An antibody Fv against the ribonuclease P protein component

An aspartate on a short helix was the most distinctive residue of this site on the ribonuclease P protein component, with side chains from both chains of the starting antibody converging on it. Around it lay proline-rich loops and the polar approach to the target's C-terminal tail. Every structure here was predicted, and every verdict on binding came from scoring those models, not from measurement.

Target sequence: MLPAPHRLRDAGQYRAVLRNRRSGRAGGSLLVVQMIDADASGLAHPERVGPRVGFVVSKAVGNAVVRSRTKRVLRHLVRDELPRLDPSLDIVVRANPAIAGAGTDAVRAELQRMLTKAHKRIRTDDGVPRETASAGAER

Starting Fv: VH: EVQLQQSGAELVKPGASVKISCKASGYTSIRDRMNWVKQSRGKSLEWIGYIIPGLGITNYNQRFKGKATLTVDKSSSTAYIQLNSLTSEDSAVYYCARYGFFFGDYEAYWGQGTSVTVSS VL: DIVMTQTTSSLSASLGDRVTISCRASQDIYGYLNWYQQKPDGTVKLLLYYASFLYSGVPSRFSGSGSGTDYSLTISNLEPEDIATYYCQQQVSRPFTFGGGTKLEIK

The predicted pose of the binder on its target:
């Protein structure tokens, strides 16, 4: 269960993530994660109490019952990740249609990987993603 | 492994300014916030603010606006705090600290502290 | 500002003891609380983050618990190197305030 303070609430908040040129984005077969650092984007709210997460589950995923279950599963899995998320992050998780047939462990594993990859890809200056800088340092 | 090395102790007169450096060595991420913390003798820790080095974006505790200025030199991986119009109440140890998630792991590092003594 | 209160400013315990250090927030901080150890020489290190998650390299005799406004740090089987002052800090709302500290002395 994802507490209300950790939820993106309106279309404007979703667009602030999805339209931001500095966002980090990563996806696999089951889901796509896109995120921004709200402190770096000038979008931070005074009432912020930690990371905020929104979900996009389209009709391509299934009927209303399947979509509601998918959202509920994703909220649960993201709640388990909150301790590992920077409090300044605004995150959108988009379900791909294949998620409807996936087991929870597979969704969890991909969510964890995509959260890590998207975080590394957040652009913090003019064109140097975190992942690129790290790769240069390590290899 | 990241290490934060701060500049040495400062003895200064009231009304002067001082600039403390905090140099990061080892691998660092330009995304990580550099926090600054004040500790007056025998007292608790007090958060001053942070700077996001990649963008130069700062957030200050309101109590330190006008007193402290946070900057960074990315080419040398060095963060700075400048303290202006010093009074005896500014005498303290000043720490830099960074934390956050890097490659999925939480990392936290503190500098050794820099003592500032303001004497007339 | 969120006020963080550590009501015990100083405590003394014997080697091998189990001690608990309390920290109370003036409002809900949703588990966004760090615990720090400051050695007598001034060295500061993180012990726990998000109230109960053990930082890498910290001995397992350190543990944390709590929710809402009430949090605690427990040190079991005290060792000589645990002589230090312990601070809590909330990470939910700027300014990120610290508790007053609890100085631990070993008899």
């Amino acid at each position: 269960m994802l507490p209300a303070p950790h939820r993106l609430r309106d279309a404007g908040q979703y667009r602030a993530v999805l339209r931001n040129r500095r966002s980090g984005r990563a996806g696999g077969s089951l889901l796509v994660v896109q995120m921004i650092d709200a402190d770096a984007s000038g979008l931070a709210h005074p009432e912020r109490v930690g990371p905020r997460v929104g979900f996009v589950v389209s009709k391509a995923v299934g009927n209303a019952v399947v979509r509601s279950r998918t959202k509920r599963v994703l909220r649960h899995l993201v709640r388990d990740e909150l301790p590992r998320l920077d409090p300044s992050l605004d995150i959108v998780v988009r379900a791909n249609p294949a998620i409807a047939g996936a087991g929870t462990d597979a969704v969890r594993a991909e969510l964890q990987r995509m959260l890590t990859k998207a975080h590394k890809r957040i652009r913090t200056d003019d064109g140097v993603p975190r992942e690129t800088a790290s790769a240069g340092a390590e290899r | 492994e990241v290490q934060l090395q701060q500049s040495g102790a400062e003895l200064v007169k009231p009304g002067a300014s001082v600039k403390i450096s905090c140099k990061a060595s080892g691998y660092t991420s330009i995304r990580d916030r550099m926090n600054w913390v004040k500790q007056s003798r025998g007292k608790s820790l007090e958060w001053i603010g942070y700077i996001i080095p990649g963008l130069g974006i700062t957030n200050y505790n309101q109590r330190f606006k006008g007193k402290a200025t946070l900057t960074v030199d990315k080419s040398s991986s060095t963060a700075y705090i400048q303290l202006n119009s010093l009074t005896s109440e500014d005498s303290a140890v000043y720490y830099c600290a960074r934390y956050g998630f890097f490659f999925g792991d939480y990392e936290a590092y503190w500098g050794q502290g820099t003592s500032v003594t303001v004497s007339s | 500002d969120i006020v963080m209160t550590q009501t015990t400013s100083s405590l003394s315990a014997s080697l091998g003891d189990r001690v608990t250090i309390s920290c109370r927030a003036s409002q809900d901080i949703y588990g966004y609380l760090n615990w720090y150890q400051q050695k007598p020489d001034g060295t500061v290190k993180l012990l726990l983050y998000y109230a109960s998650f053990l930082y890498s390299g910290v001995p397992s005799r350190f543990s944390g618990s709590g929710s809402g406004t009430d949090y605690s740090l427990t040190i079991s089987n005290l060792e000589p190197e645990d002589i230090a002052t312990y601070y809590c800090q909330q990470q939910v709302s700027r300014p990120f305030t610290f508790g007053g500290g609890t100085k631990l002395e070993i008899k």

HC and LC mark the antibody's heavy and light chains, and residues without a prefix belong to the target. Numbering runs sequentially along each chain and follows no antibody scheme. At the start, the aspartate, Asp39, formed salt bridges with HC Arg33 and LC Arg94 and a hydrogen bond with HC Tyr50. Each mutant was compared with the reference, the best design up to that point.

LC Tyr32 to Phe, in CDR-L1, was inferior by the score. The tyrosine had rested against His6, Gly50, Pro51 and Pro87, whereas the mutant could not be placed on the target with confidence. Only a hydroxyl had been removed, and it had no evident hydrogen bond to the target, so the contacts did not explain the loss.

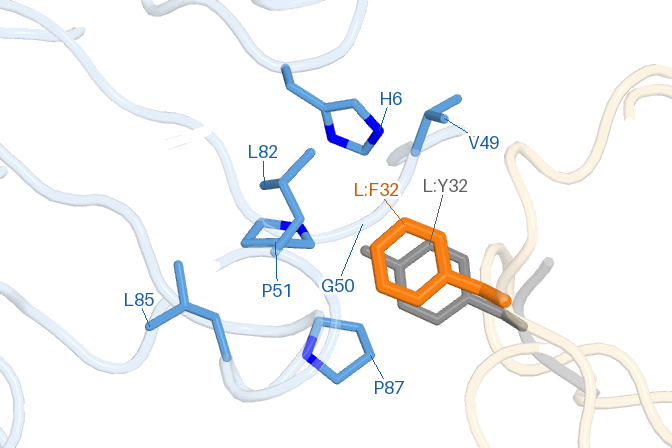
LC Tyr32 to Phe near His6, Gly50, Pro51 and Pro87, with the old side chain in gray, the new one in orange and the target's residues in blue. In every panel, a dashed line is a polar contact in that particular model; the discussion ignores those that don't recur across predictions.

With LC Tyr50 to Met, in CDR-L2, the modelled interface deteriorated. The tyrosine had packed against Pro83, and the methionine mutant gave no reliable pose. A flat aromatic ring is a good partner for proline, and a flexible thioether chain may have been a poor substitute.

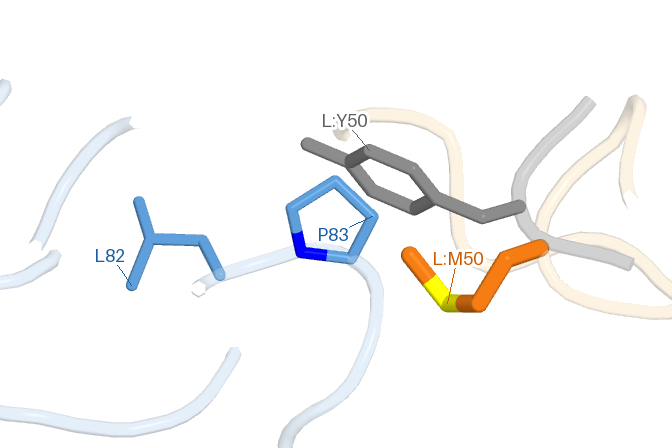
LC Tyr50 to Met beside Leu82 and Pro83.

The framework replacement LC Tyr49 to Asp scored as inferior to the reference. This tyrosine had only grazed Pro83, yet the mutant's placement was uncertain. So little contact could hardly account for that, though the ring may have supported neighbouring loops, or a carboxylate may have been unwelcome at this edge.

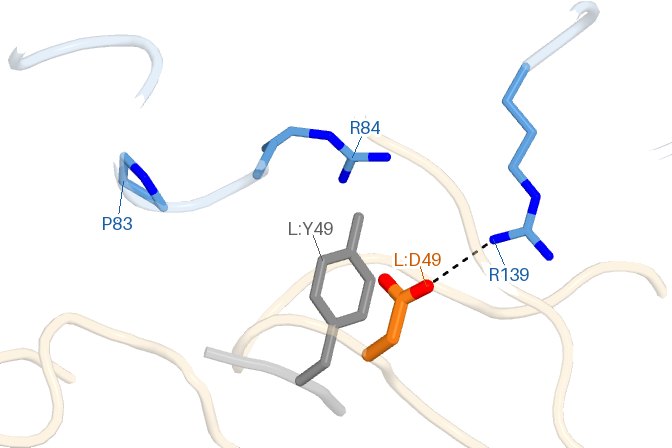
LC Tyr49 to Asp with Pro83, Arg84 and Arg139.

HC Phe101 to Ala, in CDR-H3, made the modelled interface deteriorate. The phenylalanine had packed on Arg84 and Leu85, while its backbone hydrogen-bonded to Arg130. With alanine, no dependable complex emerged. A methyl group probably left too much of that surface uncovered.

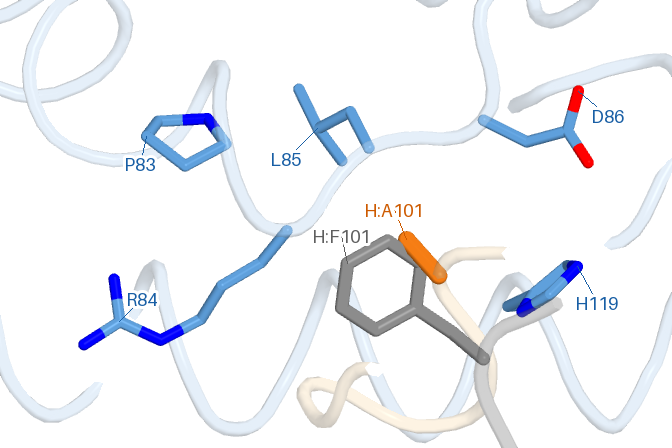
HC Phe101 to Ala near Arg84, Leu85, Asp86 and His119.

HC Asp32 to Gly in CDR-H1, together with LC Arg94 to Lys in CDR-L3, was superior by the score, and this mutant became the reference. The aspartate's salt bridge to Arg130 disappeared, and the glycine made no stable contact. The lysine kept the salt bridge to Asp39. The pose shifted, and HC Arg33 stopped packing against Asp39. Releasing CDR-H1 from the target's tail may have let the Fv settle more favourably, but this comparison could not divide the credit.

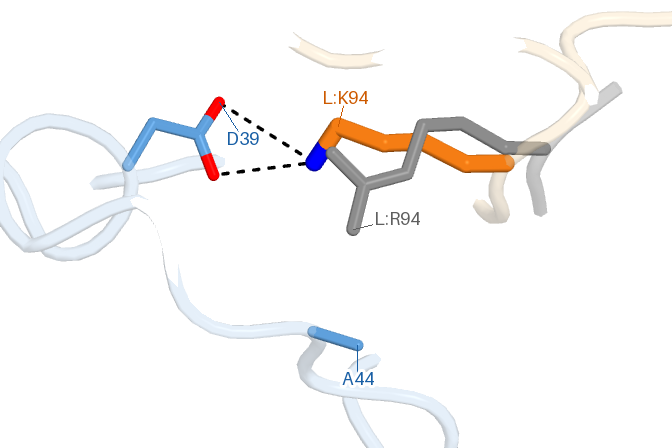
LC Arg94 to Lys with Asp39 and Ala44.

Combining HC Phe101 to Ile with LC Tyr30 to Phe, in CDR-L1, left the score essentially level, and neither was kept. Isoleucine covered Arg84, Leu85 and Asp86, as phenylalanine had in the reference. LC Phe30 retained Pro5 and Val49 but lost His6, which LC Tyr32 picked up as the pose moved. The backbone of HC Gly104 also gained a hydrogen bond to Arg84. Set beside the alanine mutant, this suggested that HC position 101 needed hydrophobic bulk more than aromaticity.

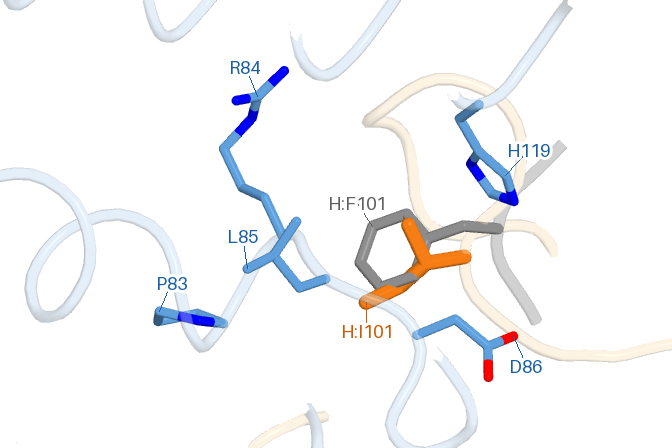
HC Phe101 to Ile near Arg84, Leu85, Asp86 and His119.

HC Phe102 to Tyr, in CDR-H3, neither improved nor degraded the modelled interface, and the reference stood. Neither ring held a lasting contact with the target, so the added hydroxyl had no apparent partner there. Elsewhere, HC Arg33 resumed packing against Asp39.

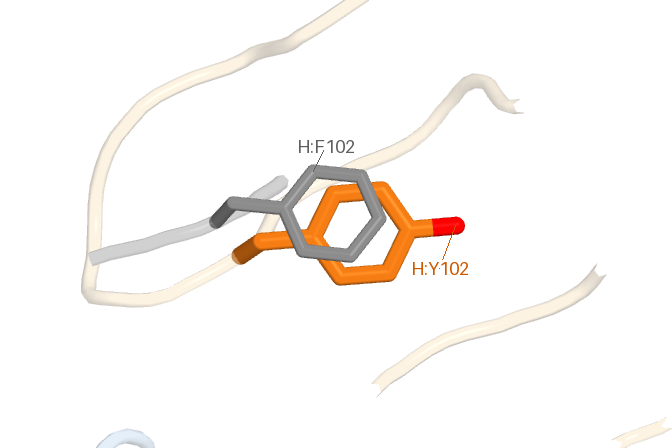
HC Phe102 to Tyr, with no target residue close enough to be drawn.

The mutant carrying HC Arg31 to Tyr in CDR-H1 and LC Gln91 to Asp in CDR-L3 was inferior by the score. The arginine had packed on His119 and hydrogen-bonded to its side chain and backbone. In a shifted pose, the tyrosine instead hydrogen-bonded to Thr124 and lay against Thr124 and Arg130, while HC Phe103 reached Glu131. LC position 91 only brushed Pro87 in either form. The move toward the tail or the new negative charge could have been responsible.

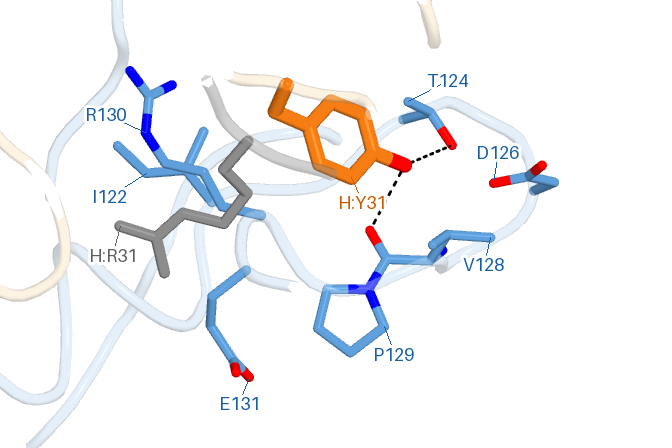
HC Arg31 to Tyr near Thr124, Arg130 and Glu131.

The modelled interface improved with HC Ile52 to Phe, in CDR-H2, which was carried forward. Isoleucine had touched only Ala40, while phenylalanine spanned Asp37, Asp39 and Ala40. The broader side chain probably filled spare room beside the short helix. It may also have sheltered the neighbouring salt bridges, which tend to strengthen when water is excluded.

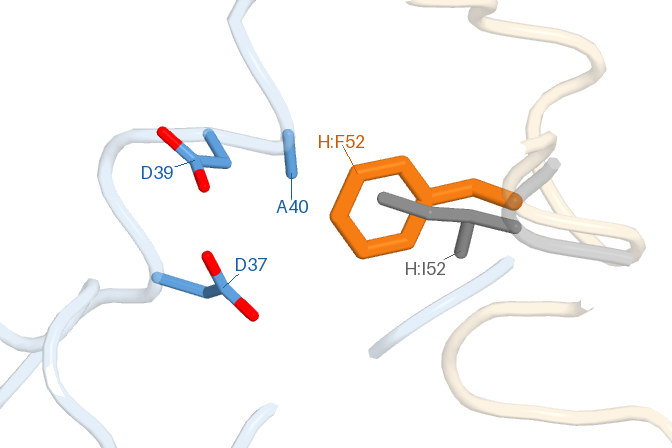
HC Ile52 to Phe with Asp37, Asp39 and Ala40.

LC Tyr32 to Phe, made again on the new reference, was on a par with it by the score and was not retained. Both rings packed on Gly50, Pro51 and Pro87. HC Arg31 gained hydrogen bonds to the backbones of Lys120 and Ile122, and the HC Phe101 backbone gained one to Asp86, while HC Arg33 lost a salt bridge to Asp86. The ring alone appeared sufficient here. The earlier loss may therefore have reflected a more fragile starting complex.

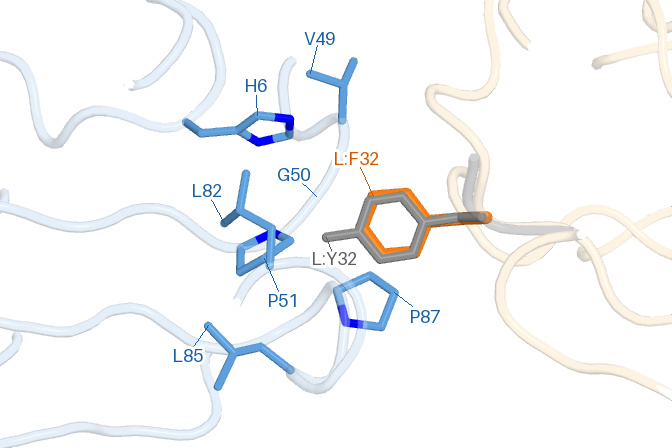
LC Tyr32 to Phe near Gly50, Pro51 and Pro87.

LC Tyr30 to His left the modelled interface about as good as before, so tyrosine stayed. The smaller, more polar ring kept Val49 but gave up Pro5. Again, Asp86 exchanged its salt bridge with HC Arg33 for a hydrogen bond to the HC Phe101 backbone. The Pro5 contact seemed dispensable, and all the rings tried here reached Val49.

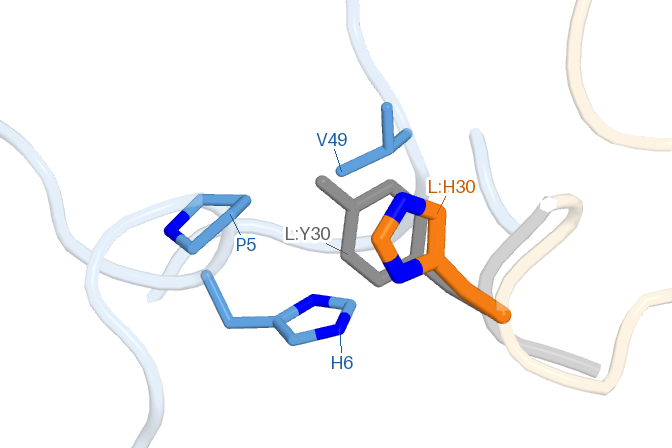
LC Tyr30 to His with Pro5, His6 and Val49.

HC Arg31 to Gln proved superior by the score and gave the next reference. The arginine, by then in a salt bridge with Asp125, yielded to an amide that hydrogen-bonded to Asp125 and to both the side chain and backbone of Thr124. The glutamine also packed on Arg123 and Thr124. The HC Gly32 backbone and HC Phe52 engaged Thr124 too, and HC Phe101 moved from Leu85 to His119. HC Arg33 lost Asp86, and HC Phe103 left Lys120. A shorter side chain able to donate and accept hydrogen bonds apparently fitted this loop more closely than arginine. Tyrosine had also reached Thr124, in a double mutant, but without this wider network.

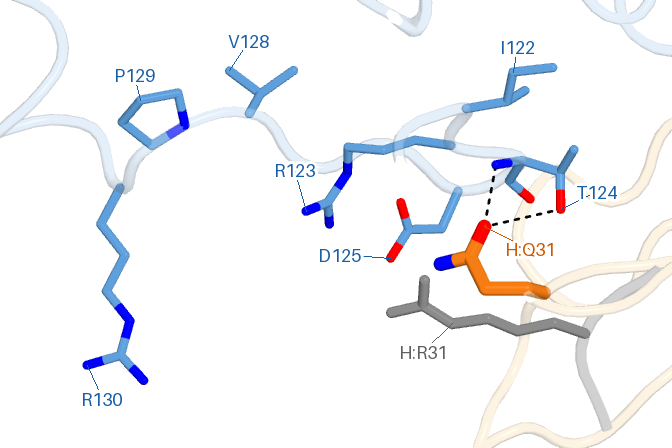
HC Arg31 to Gln near Arg123, Thr124 and Asp125.

With HC Gly54 to Lys and HC Leu55 to Ile, both in CDR-H2, the modelled interface deteriorated sharply. Glycine had only skimmed Thr124, Asp125 and Asp126, whereas lysine pressed on Thr124 and Asp125 without forming a salt bridge. Isoleucine kept leucine's contacts with Arg22, Ala40, Thr124 and Asp125. HC Ile30 lost Asp125, and HC Gln31 lost Arg123 and its bond to the Thr124 backbone. New contacts to Lys120 and Pro5 did not compensate. Lysine may have crowded the target loop away from CDR-H1, although the branching of isoleucine could also have contributed.

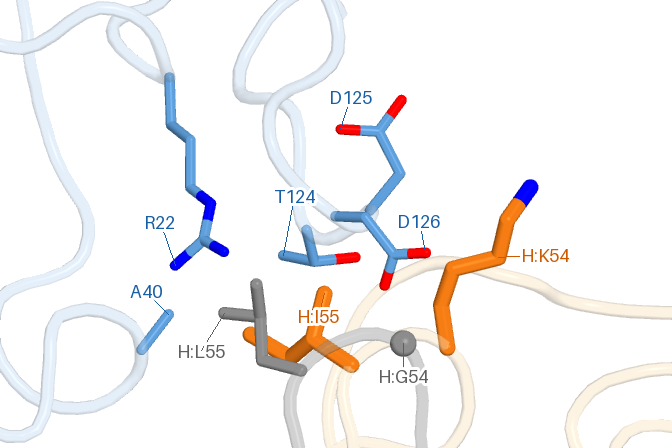
HC Gly54 to Lys and HC Leu55 to Ile with Arg22, Ala40, Thr124, Asp125 and Asp126.

HC Phe102 to Tyr, repeated on this reference, was inferior by the score. As before, neither residue engaged the target steadily. LC Tyr32 lost a hydrogen bond to the Leu85 backbone, and LC Tyr50 traded Asp86 for Pro83. Any effect was presumably indirect, and the contacts did not show why the same replacement had been harmless earlier.

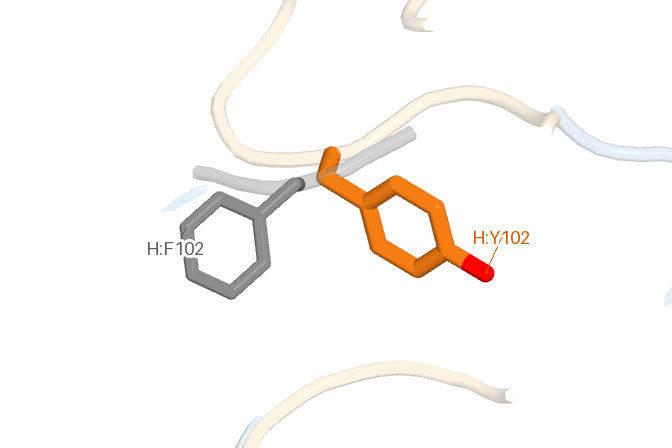
HC Phe102 to Tyr, with no target residue near enough to appear.

Reverting LC Lys94 to Arg made no appreciable difference to the score, and lysine remained. Both formed the salt bridge to Asp39. LC Tyr50 gained packing on Arg84, while HC Tyr50 stopped packing on Asp39. Either cation seemed adequate, which hinted that HC Asp32 to Gly had driven the earlier paired gain, though the background had since changed.

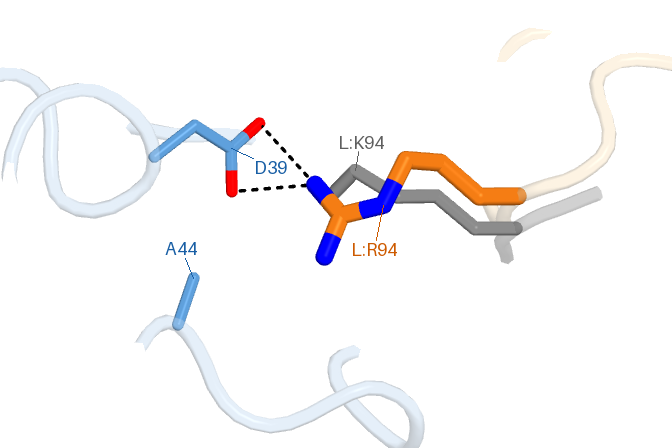
LC Lys94 to Arg with Asp39 and Ala44.

The best design overall carried HC Arg31 to Gln, HC Asp32 to Gly, HC Ile52 to Phe and LC Arg94 to Lys. It was far superior to the start by the score, and its interface was predicted with confidence.

Final Fv: VH: EVQLQQSGAELVKPGASVKISCKASGYTSIQGRMNWVKQSRGKSLEWIGYIFPGLGITNYNQRFKGKATLTVDKSSSTAYIQLNSLTSEDSAVYYCARYGFFFGDYEAYWGQGTSVTVSS VL: DIVMTQTTSSLSASLGDRVTISCRASQDIYGYLNWYQQKPDGTVKLLLYYASFLYSGVPSRFSGSGSGTDYSLTISNLEPEDIATYYCQQQVSKPFTFGGGTKLEIK

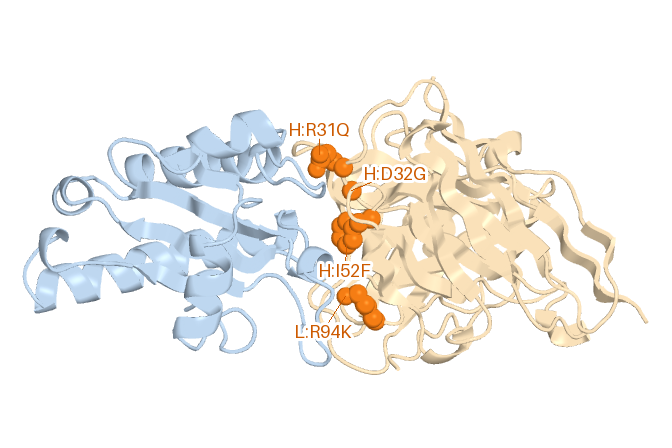
The whole final complex, with the target in pale blue, the binder in pale orange and side chains that differ from the start as orange spheres.

For this target, the predictions favored surrounding Asp39 with complementary partners: HC Arg33, which also paired with Asp37, a hydrogen bond from HC Tyr50, and lysine or arginine at LC position 94. They favored a broad ring at HC position 52 over the short helix, and glutamine at HC position 31, next to glycine, for the loop from Arg123 to Asp125. HC position 101 did best with a large hydrophobic side chain. The proline-rich surface suited aromatic rings at LC positions 32 and 50, with tyrosine the safer choice at 32, while LC position 30 tolerated several rings against Val49.

The models argued against alanine at HC position 101, methionine at LC position 50 and aspartate at LC position 49, each tried only on the starting design. Tyrosine at HC position 102 never helped. HC Tyr31 with LC Asp91 was disfavored as a pair, and so, most strongly, was HC Lys54 with HC Ile55, beside the loop bearing Thr124 and Asp125.